The target is a Nudix hydrolase domain-containing protein from Chloroflexota: MMPQRPIRFCPYCGVPVVSRFLFGQERPTCPECGWIYFADPKVAAAAIVEEEGRVLLTRRVNEPYQGFWTLPAGFVDAGEDPARAAERETFEETGLEVQVTDLVGVISGREHERGADIVIIYRAKRVGGTLRPGDDADQVGFFDRDRLPPLAFRATRRALGVE

The starting design is an 89-residue minibinder: QEPFKITAATVDAAERAILERLRARGASERKIRKVRAFFEAVRRVLAHDPDAEIEPDDVGGYDTKPIFELLENLTPEERARLEAAIAAR

The two are predicted to dock like this:
């Protein structure tokens, strides 16, 4: 797991944070308002959407792995059900409306500095929408499982059973 | 090249560039709001210390992924626009 960089400023006051030993470790703390930074794990949800033996993938527009393909996925918001996050991110990136049908698994381990610490993998089926790239994707499509394009991230490869 | 630093001179141009790119890509209003909230926090830092040089990960509690993705993937047009906005200061 890659360590996160320490923060420097309180988001509420704008003042520099200080380090205090609180709740079992050194934590950035605002000396003005008392805010304590808890470096909570980032959670992403991804969807495996299959039709006629093909899986829905998106091509990344950004580094890392620009031009490589991944499952539709993104961070789960506070208070958001991760199954709904997988559905929302699939729509935002591909235009497809999907419904989660199963939990496939959970993959841990941050793969890059800004990535998720935990990826929850769902299976989902299309219930509507029209396929188009959007948001963080510049191409989308359905691919045969035995003829996949270059895939980004270990999490994607593990989710699809090709690692 | 060098990590992009947000300063009092660059904050408005940086926010505009990031939001323009996100909108051009069809980013959700949810993502737009997250970016605006980040820049509000940056401006609080700059109000406290006008000479601060801020990297996106310096401010706690924000998802900085959209910020880094823009900064690492600027198109030639976006880079030229950002540099021109800074120069017009």
């Amino acid at each position: 797991m890659m360590p996160q960089r320490p923060i420097r400023f309180c988001p509420y006051c704008g003042v520099p944070v200080v380090s205090r030993f609180l709740f079992g470790q050194e934590r950035p703390t605002c000396p003005e308002c008392g805010w304590i930074y808890f470096a909570d794990p980032k959670v992403a949800a991804a969807a495996i959407v299959e039709e006629e033996g093909r899986v829905l993938l998106t091509r990344r527009v950004n580094e890392p792995y620009q031009g490589f393909w991944t499952l539709p996925a993104g961070f789960v918001d506070a208070g958001e059900d991760p199954a709904r996050a997988a559905e929302r991110e699939t729509f935002e990136e591909t235009g497809l409306e999907v419904q989660v049908t199963d939990l496939v698994g959970v993959i841990s381990g941050r793969e890059h500095e800004r990535g998720a610490d935990i990826v929850i993998i769902y299976r989902a089926k299309r219930v509507g929408g029209t396929l188009r790239p959007g948001d963080d994707a510049d191409q989308v499509g359905f691919f045969d499982r035995d003829r996949l394009p270059p895939l980004a991230f270990r999490a994607t490869r593990r989710a699809l059973g090709v690692e | 090249q060098e990590p992009f630093k947000i300063t009092a001179a660059t904050v408005d141009a940086a926010e505009r560039a990031i939001l323009e790119r996100l909108r051009a890509r069809g980013a959700s209003e949810r993502k737009i709001r997250k970016v605006r909230a980040f820049f509000e926090a940056v401006r609080r830092v700059l109000a406290h210390d006008p000479d601060a040089e801020i990297e996106p990960d310096d401010v706690g509690g924000y998802d900085t992924k959209p910020i880094f993705e823009l900064l690492e993937n600027l198109t030639p047009e976006e880079r030229a626009r950002l540099e021109a906005a800074i120069a017009a200061r």

One side of the site is the target's N-terminal region, where F9, P11 and V15 offer nonpolar surface beside R5, R8 and exposed backbone. The other is largely acidic, with target D77, E89, E92, D135 and D136, although R114 also lies within reach. The binder meets these surfaces with its second and third helices and adjoining loops. Every structure and binding change described here is computed, not observed.

## Mutant 1

Does V45N+K65D+E69M make a better or a worse binder? A far worse one, by prediction. Binder N45 adds a hydrogen bond to the target's G14 backbone, but puts a polar amide against F9, which may be costly. Binder D65 stays against target F75, while M69 trades a hydrogen bond with target N62 for contact with R114. The starting sequence remains the working design.

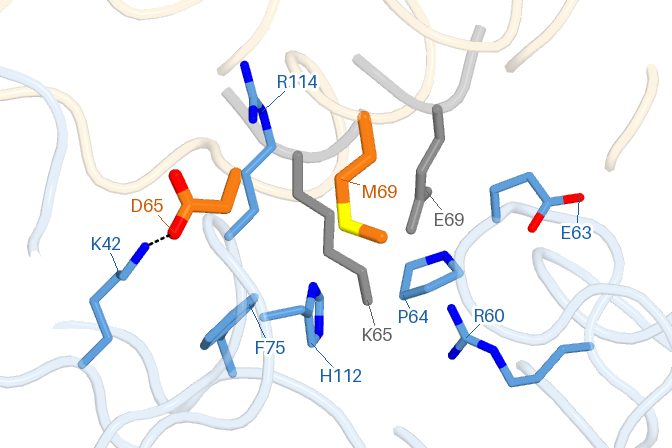
E69M and K65D near target R60, F75 and R114, with old side chains gray, new ones orange and target residues blue. These views use one predicted model apiece and draw its polar contacts as dashes; a bond that most other predictions lack is treated as absent in the text.

## Mutant 2

Suppose we introduce R30E+D58E+E69Q: what happens to binding? It is predicted to weaken. Binder R30 forms salt bridges with target D77, E89 and E92, and glutamate forfeits them all, plausibly repelled by that acidic patch. Binder Q69 lets go of target N62, while E58 keeps its backbone pairing and adds a bridge to target R5.

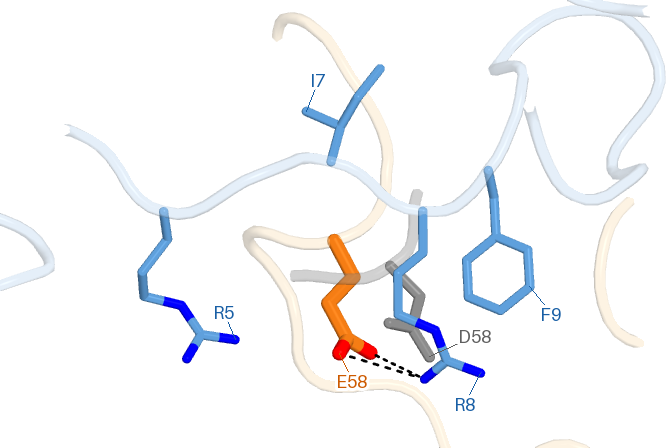
D58E beside target R5, R8 and F9.

## Mutant 3

Would H48Q+Y62F+F68N be preferred over the working design? Yes, it is predicted to bind better, and it becomes the working design. Binder Q48 keeps contact with target V15 and adds a hydrogen bond to the C13 backbone. Binder N68 hydrogen-bonds to target R114, which phenylalanine could only lean against, and binder F62 covers target P11 without the hydroxyl. The new hydrogen bonds may explain the gain, though no change is tested alone.

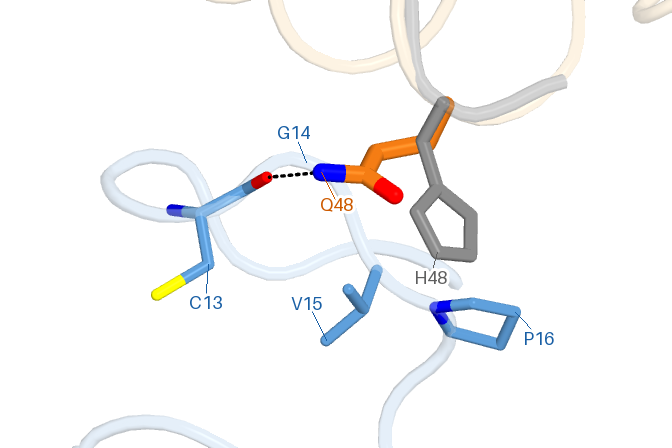
H48Q beside target C13, G14 and V15.

## Mutant 4

Is the binder better or worse with V45Q+V59I+K65Y? Far worse, in the model. Binder I59 reaches target F9 as well as P11, and binder Y65 retains contact with target F75 and R114, so the contacts show no clear cause. One suspect is binder Q45, again an amide against the target's F9 ring.

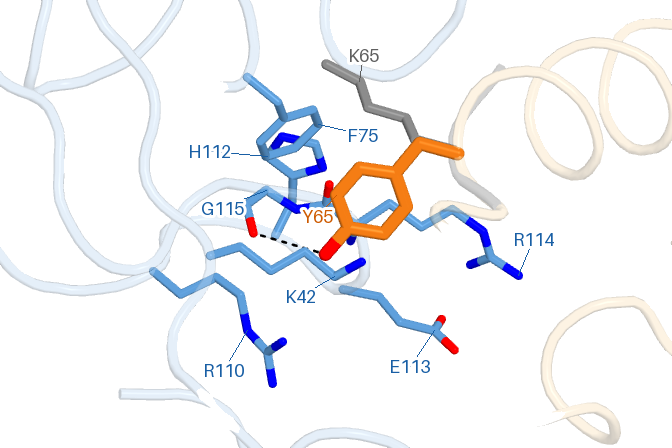
K65Y near target F75 and R114.

## Mutant 5

What would A41F+V45T+D58W do to binding? The prediction is a steep decline. The model finds no reliable placement for this mutant, so we have only the old contacts to reason from. Binder A41 and V45 sit against target P11 and F9, and binder D58 bridges to target R8. Large rings might crowd this region, and tryptophan cannot replace the charge.

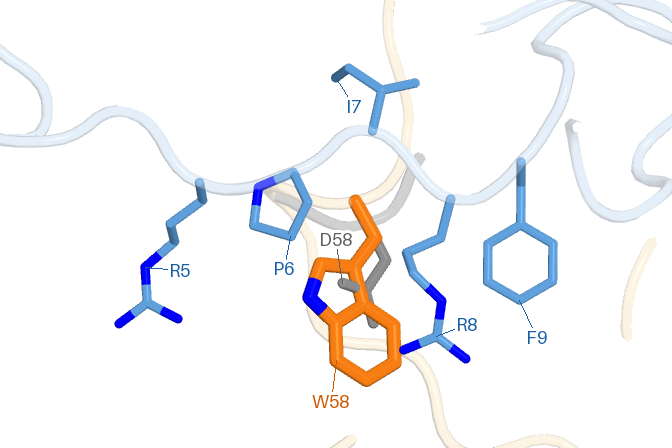
D58W with target R5, R8 and F9.

## Mutant 6

Should we favor K34E+V45I+G60D over the working design? No, the working design is predicted to bind better. Reversing the charge of binder K34 removes its salt bridge to target D77. Binder D60 meets target I7, W35 and Y37 but loses glycine's backbone hydrogen bond to F9. Either loss could matter, while binder I45 preserves valine's contacts.

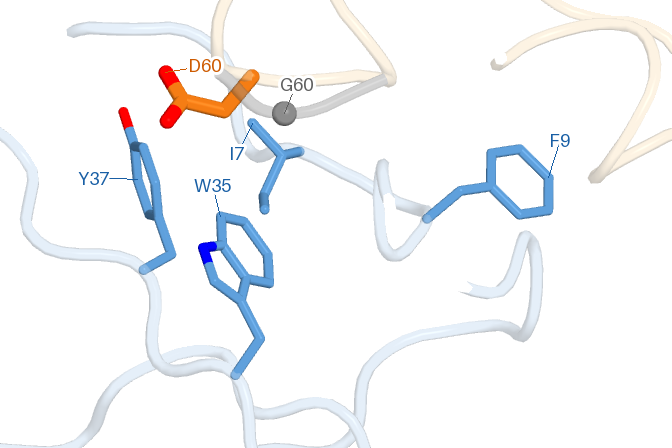
G60D among target I7, F9, W35 and Y37.

## Mutant 7

Does V45M+D57Q+G60R help or hurt? It hurts predicted binding badly, and no trustworthy bound arrangement emerges. In the working design, binder D57 pairs with target R114, while binder V45 and G60 both engage target F9. Removing that charge and putting long side chains where short ones sat could each disturb the fit.

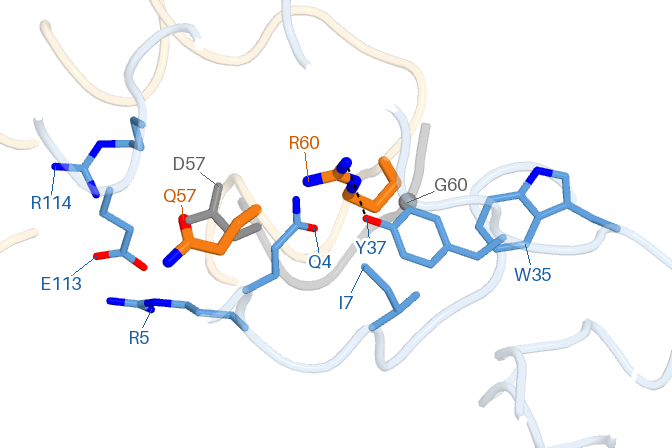
G60R and D57Q with target R5, I7, W35, Y37 and R114.

## Mutant 8

If we make A41S+D58V+E72D, how does binding respond? It is expected to weaken greatly. Binder V58 keeps the backbone hydrogen bonds to target R8 and F9 but loses the salt bridge to R8, suggesting that backbone pairing is only part of this position's job. Binder S41 bonds to the target's P11 backbone, yet its hydroxyl may suit the proline ring poorly. Binder D72 still pairs with target R114.

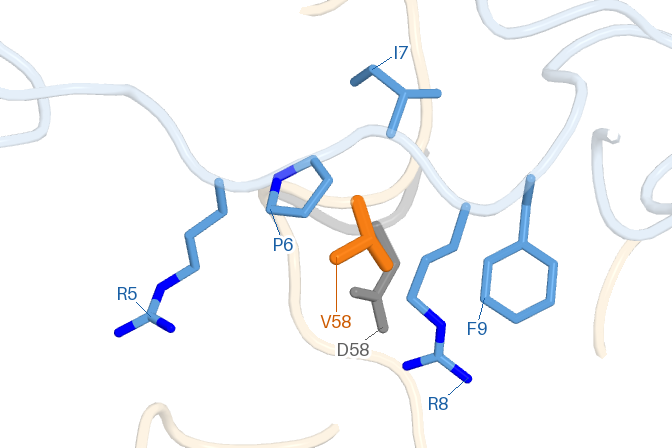
D58V beside target R8 and F9.

## Mutant 9

Would G60N+E69T+E72D engage the target better than the working design? No, its computed binding is much weaker. Binder N60 gains a hydrogen bond to target Y37 at the expense of the backbone bond to F9, possibly a poor exchange. The shorter binder T69 loses both a salt bridge to target R60 and a hydrogen bond to N62, while binder D72 keeps its bridge.

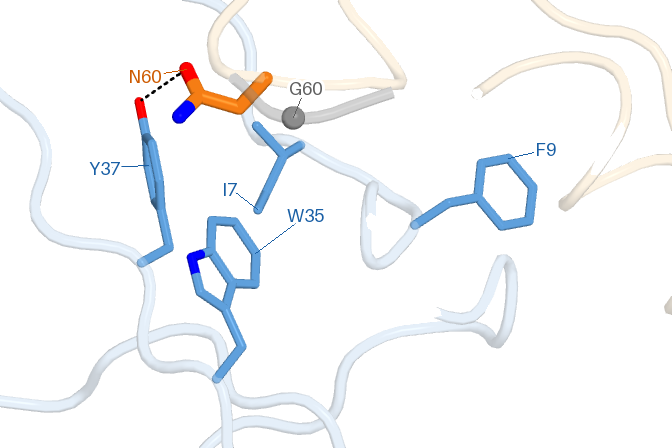
G60N near target I7, F9 and Y37.

## Mutant 10

Does A17L+I18A+V59I give a better or a worse binder? A better one, by prediction, and all three changes join the working design. Binder I59 extends valine's contact with target P11 to F9, plausibly burying more nonpolar surface. Binder positions 17 and 18, in the first helix, make no lasting target contact but might act through the fold, so the credit cannot be assigned. Elsewhere, binder K31 gains a bridge to target E92, and binder G60 loses its backbone bond to target F9.

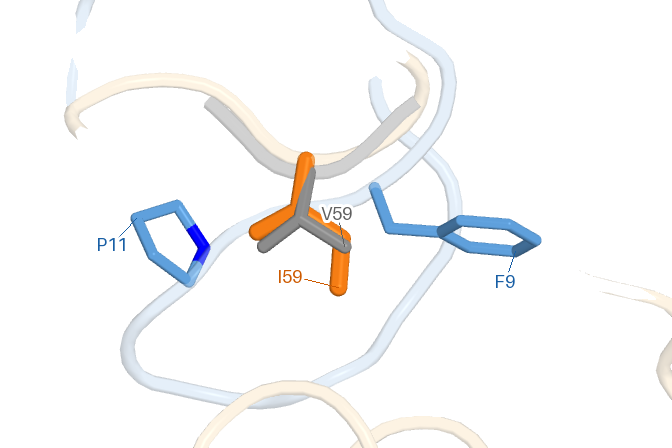
V59I beside target F9 and P11.

## Mutant 11

Suppose the binder carries K65Q+E69D+E72D: what then? Predicted binding hardly moves, and the working design stays. Binder Q65 gives up lysine's salt bridge to target D136, but also escapes the like charge of R60, so the effects may cancel. The shorter binder acids D69 and D72 still reach target N62 and R114, respectively.

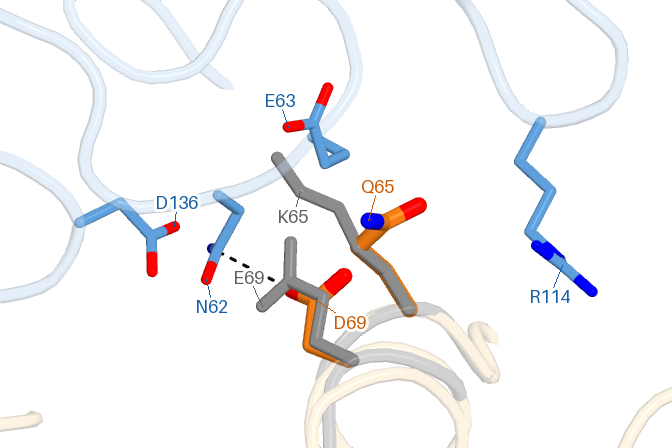
E69D and K65Q near target N62, R114 and D136.

## Mutant 12

Is S28L+K34V+G60F preferable to the working design? No, it is modelled to bind far more weakly. Binder V34 cannot keep lysine's bridge to target D77. Binder F60 rests against target I7, W35 and Y37, which looks attractive, but the loop may need glycine's flexibility or small size. Binder position 28 only grazes target E92 either way.

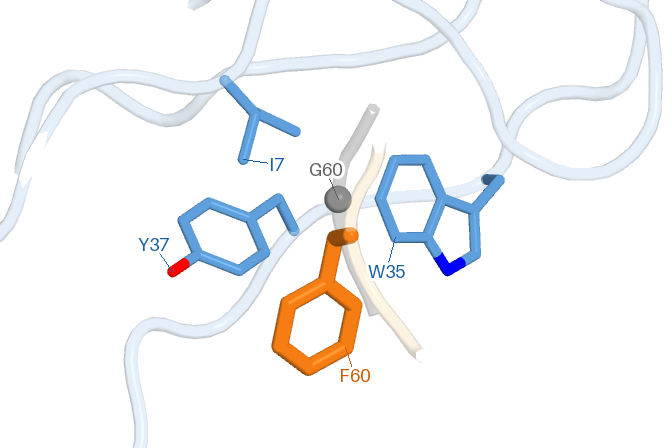
G60F among target I7, W35 and Y37.

## Mutant 13

Does A41G+E55H+E69D improve the binder or worsen it? Neither: predicted binding is comparable, and the changes are not kept. Binder G41 retains only a light touch on target P11. Binder H55 replaces a salt bridge to target R5 with a hydrogen bond, and binder D69 still bonds to target N62. These positions appear to have some latitude.

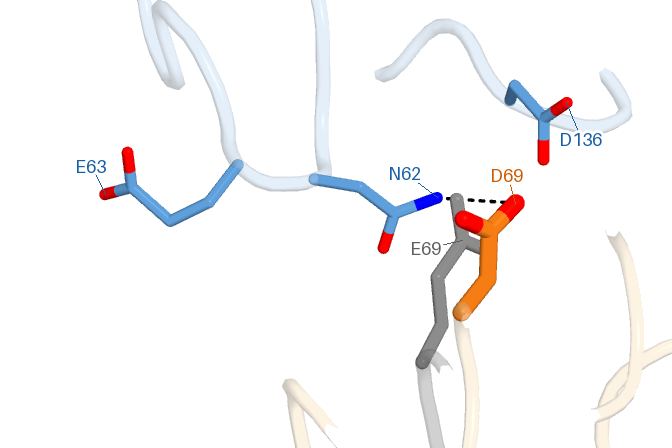
E69D near target N62, E63 and D136.

## Mutant 14

What happens to binding with R44Y+K65N+N68W? The model expects it to weaken. Binder Y44 still touches target Y12 but loses the hydrogen bond to the P11 backbone. Likewise, binder W68 lies against target R114 without asparagine's hydrogen bond. Binder N65 swaps a bridge to target D136 for a bond to the R114 backbone. Aromatic bulk seems a poor substitute for these polar contacts.

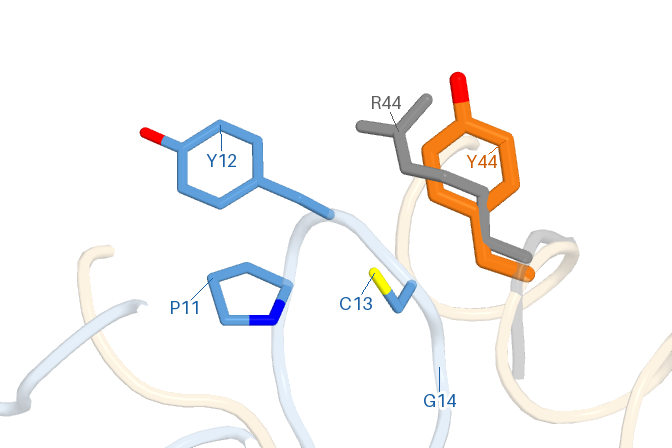
R44Y beside target P11, Y12 and C13.

## Mutant 15

Would we choose R25Y+S28E+A41S over the working design? No, the working design is far ahead in predicted binding. Binder R25 holds target D135 and D136 through salt bridges, with hydrogen bonds to D135, whereas tyrosine merely rests on D135. Binder E28 brings negative charge near target E92, and binder R30 loses its bridges to E89 and E92. The acidic patch probably resists this shift in charge, though binder S41, again bonded to target P11, may share the blame.

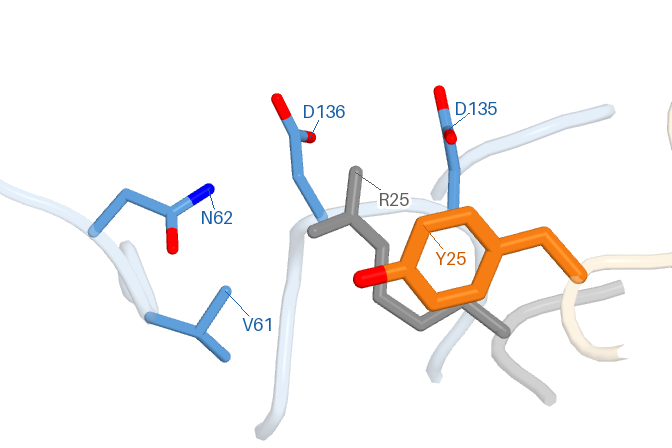
R25Y near target V61, N62, D135 and D136.

## Mutant 16

Is A41P+R44E+G60D a better or a worse binder? Much worse, as computed. Binder P41 still meets target P11, but proline tends to disrupt a helix. Binder E44 loses arginine's hold on target P11 and Y12, and binder D60 places a charge against target I7 and Y37. Any of these could contribute.

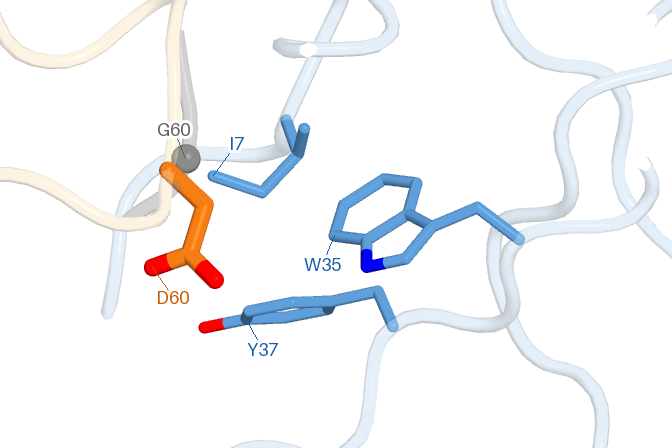
G60D beside target I7, W35 and Y37.

## Mutant 17

Suppose we try K34E+A41F+E69M: where does binding go? Sharply down, the model predicts. Binder E34 loses the bridge to target D77, and binder M69 touches target N62 without a hydrogen bond. Binder F41 reaches target C10 as well as P11, yet binder Q48 loses its bond to target C13, as though the ring wedges the helix away.

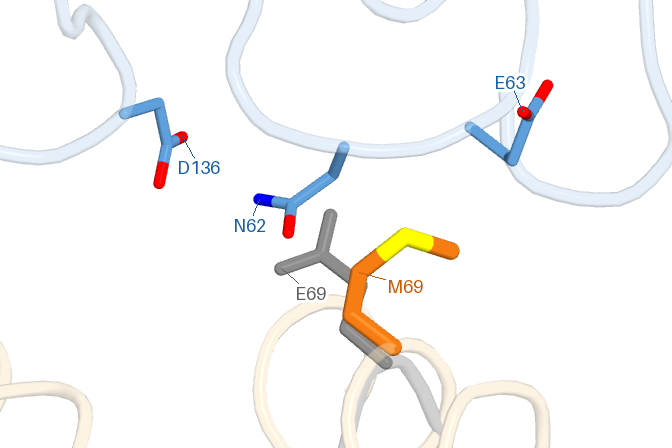
E69M near target N62, E63 and D136.

## Mutant 18

Would K31Q+E55D+D58E be preferred for engaging the target? No, the working design is expected to bind better. Binder D55 and E58 preserve the bridges to target R5 and R8, but neutral Q31 gives up the binder lysine's bridges to target E92 and D135. That loss is a plausible cause, although altered acid lengths may also shift the loop, since binder E53 loses its backbone bond to target R8.

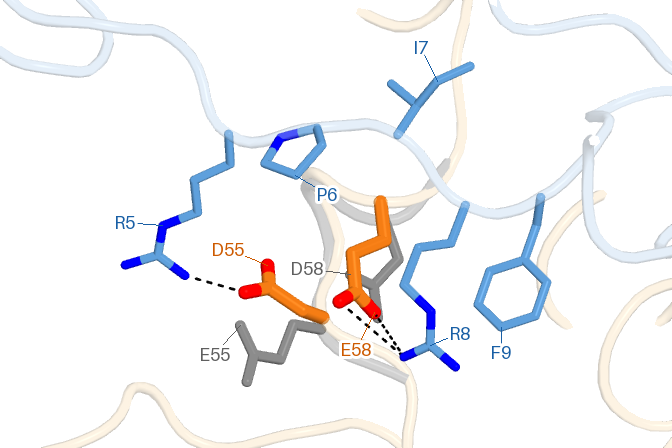
D58E and E55D beside target R5, R8 and F9.

## What the target wants

The best design by prediction carries A17L+I18A+H48Q+V59I+Y62F+F68N: QEPFKITAATVDAAERLALERLRARGASERKIRKVRAFFEAVRRVLAQDPDAEIEPDDIGGFDTKPINELLENLTPEERARLEAAIAAR

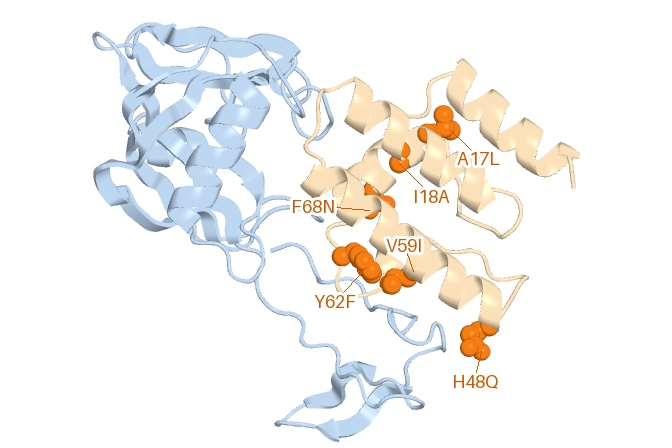
The final complex, with the target pale blue, the binder pale orange and side chains that differ from the start as orange spheres.

The predictions favor positive charge at binder R25, R30, K31 and K34, facing target D77, E89, E92, D135 and D136. Around target F9 and P11, they favor a close nonpolar fit from binder A41, V45, I59 and F62. Binder D58 supplies both backbone pairing and an acid for target R8, with glycine preferred nearby at binder position 60. Hydrogen-bonding side chains complete the interface: binder R44 and Q48 reach the target backbone at P11 and C13, and binder N68 meets target R114. Binder positions 55, 65, 69 and 72 appear to accept some polar alternatives.

The same predictions argue against neutralizing or reversing the charges facing the acidic patch, enlarging binder A41, or replacing binder V45, D58 or G60, even when the replacement adds contacts. Because every mutant combines several changes, these preferences are inferences, firmest where the pattern recurs.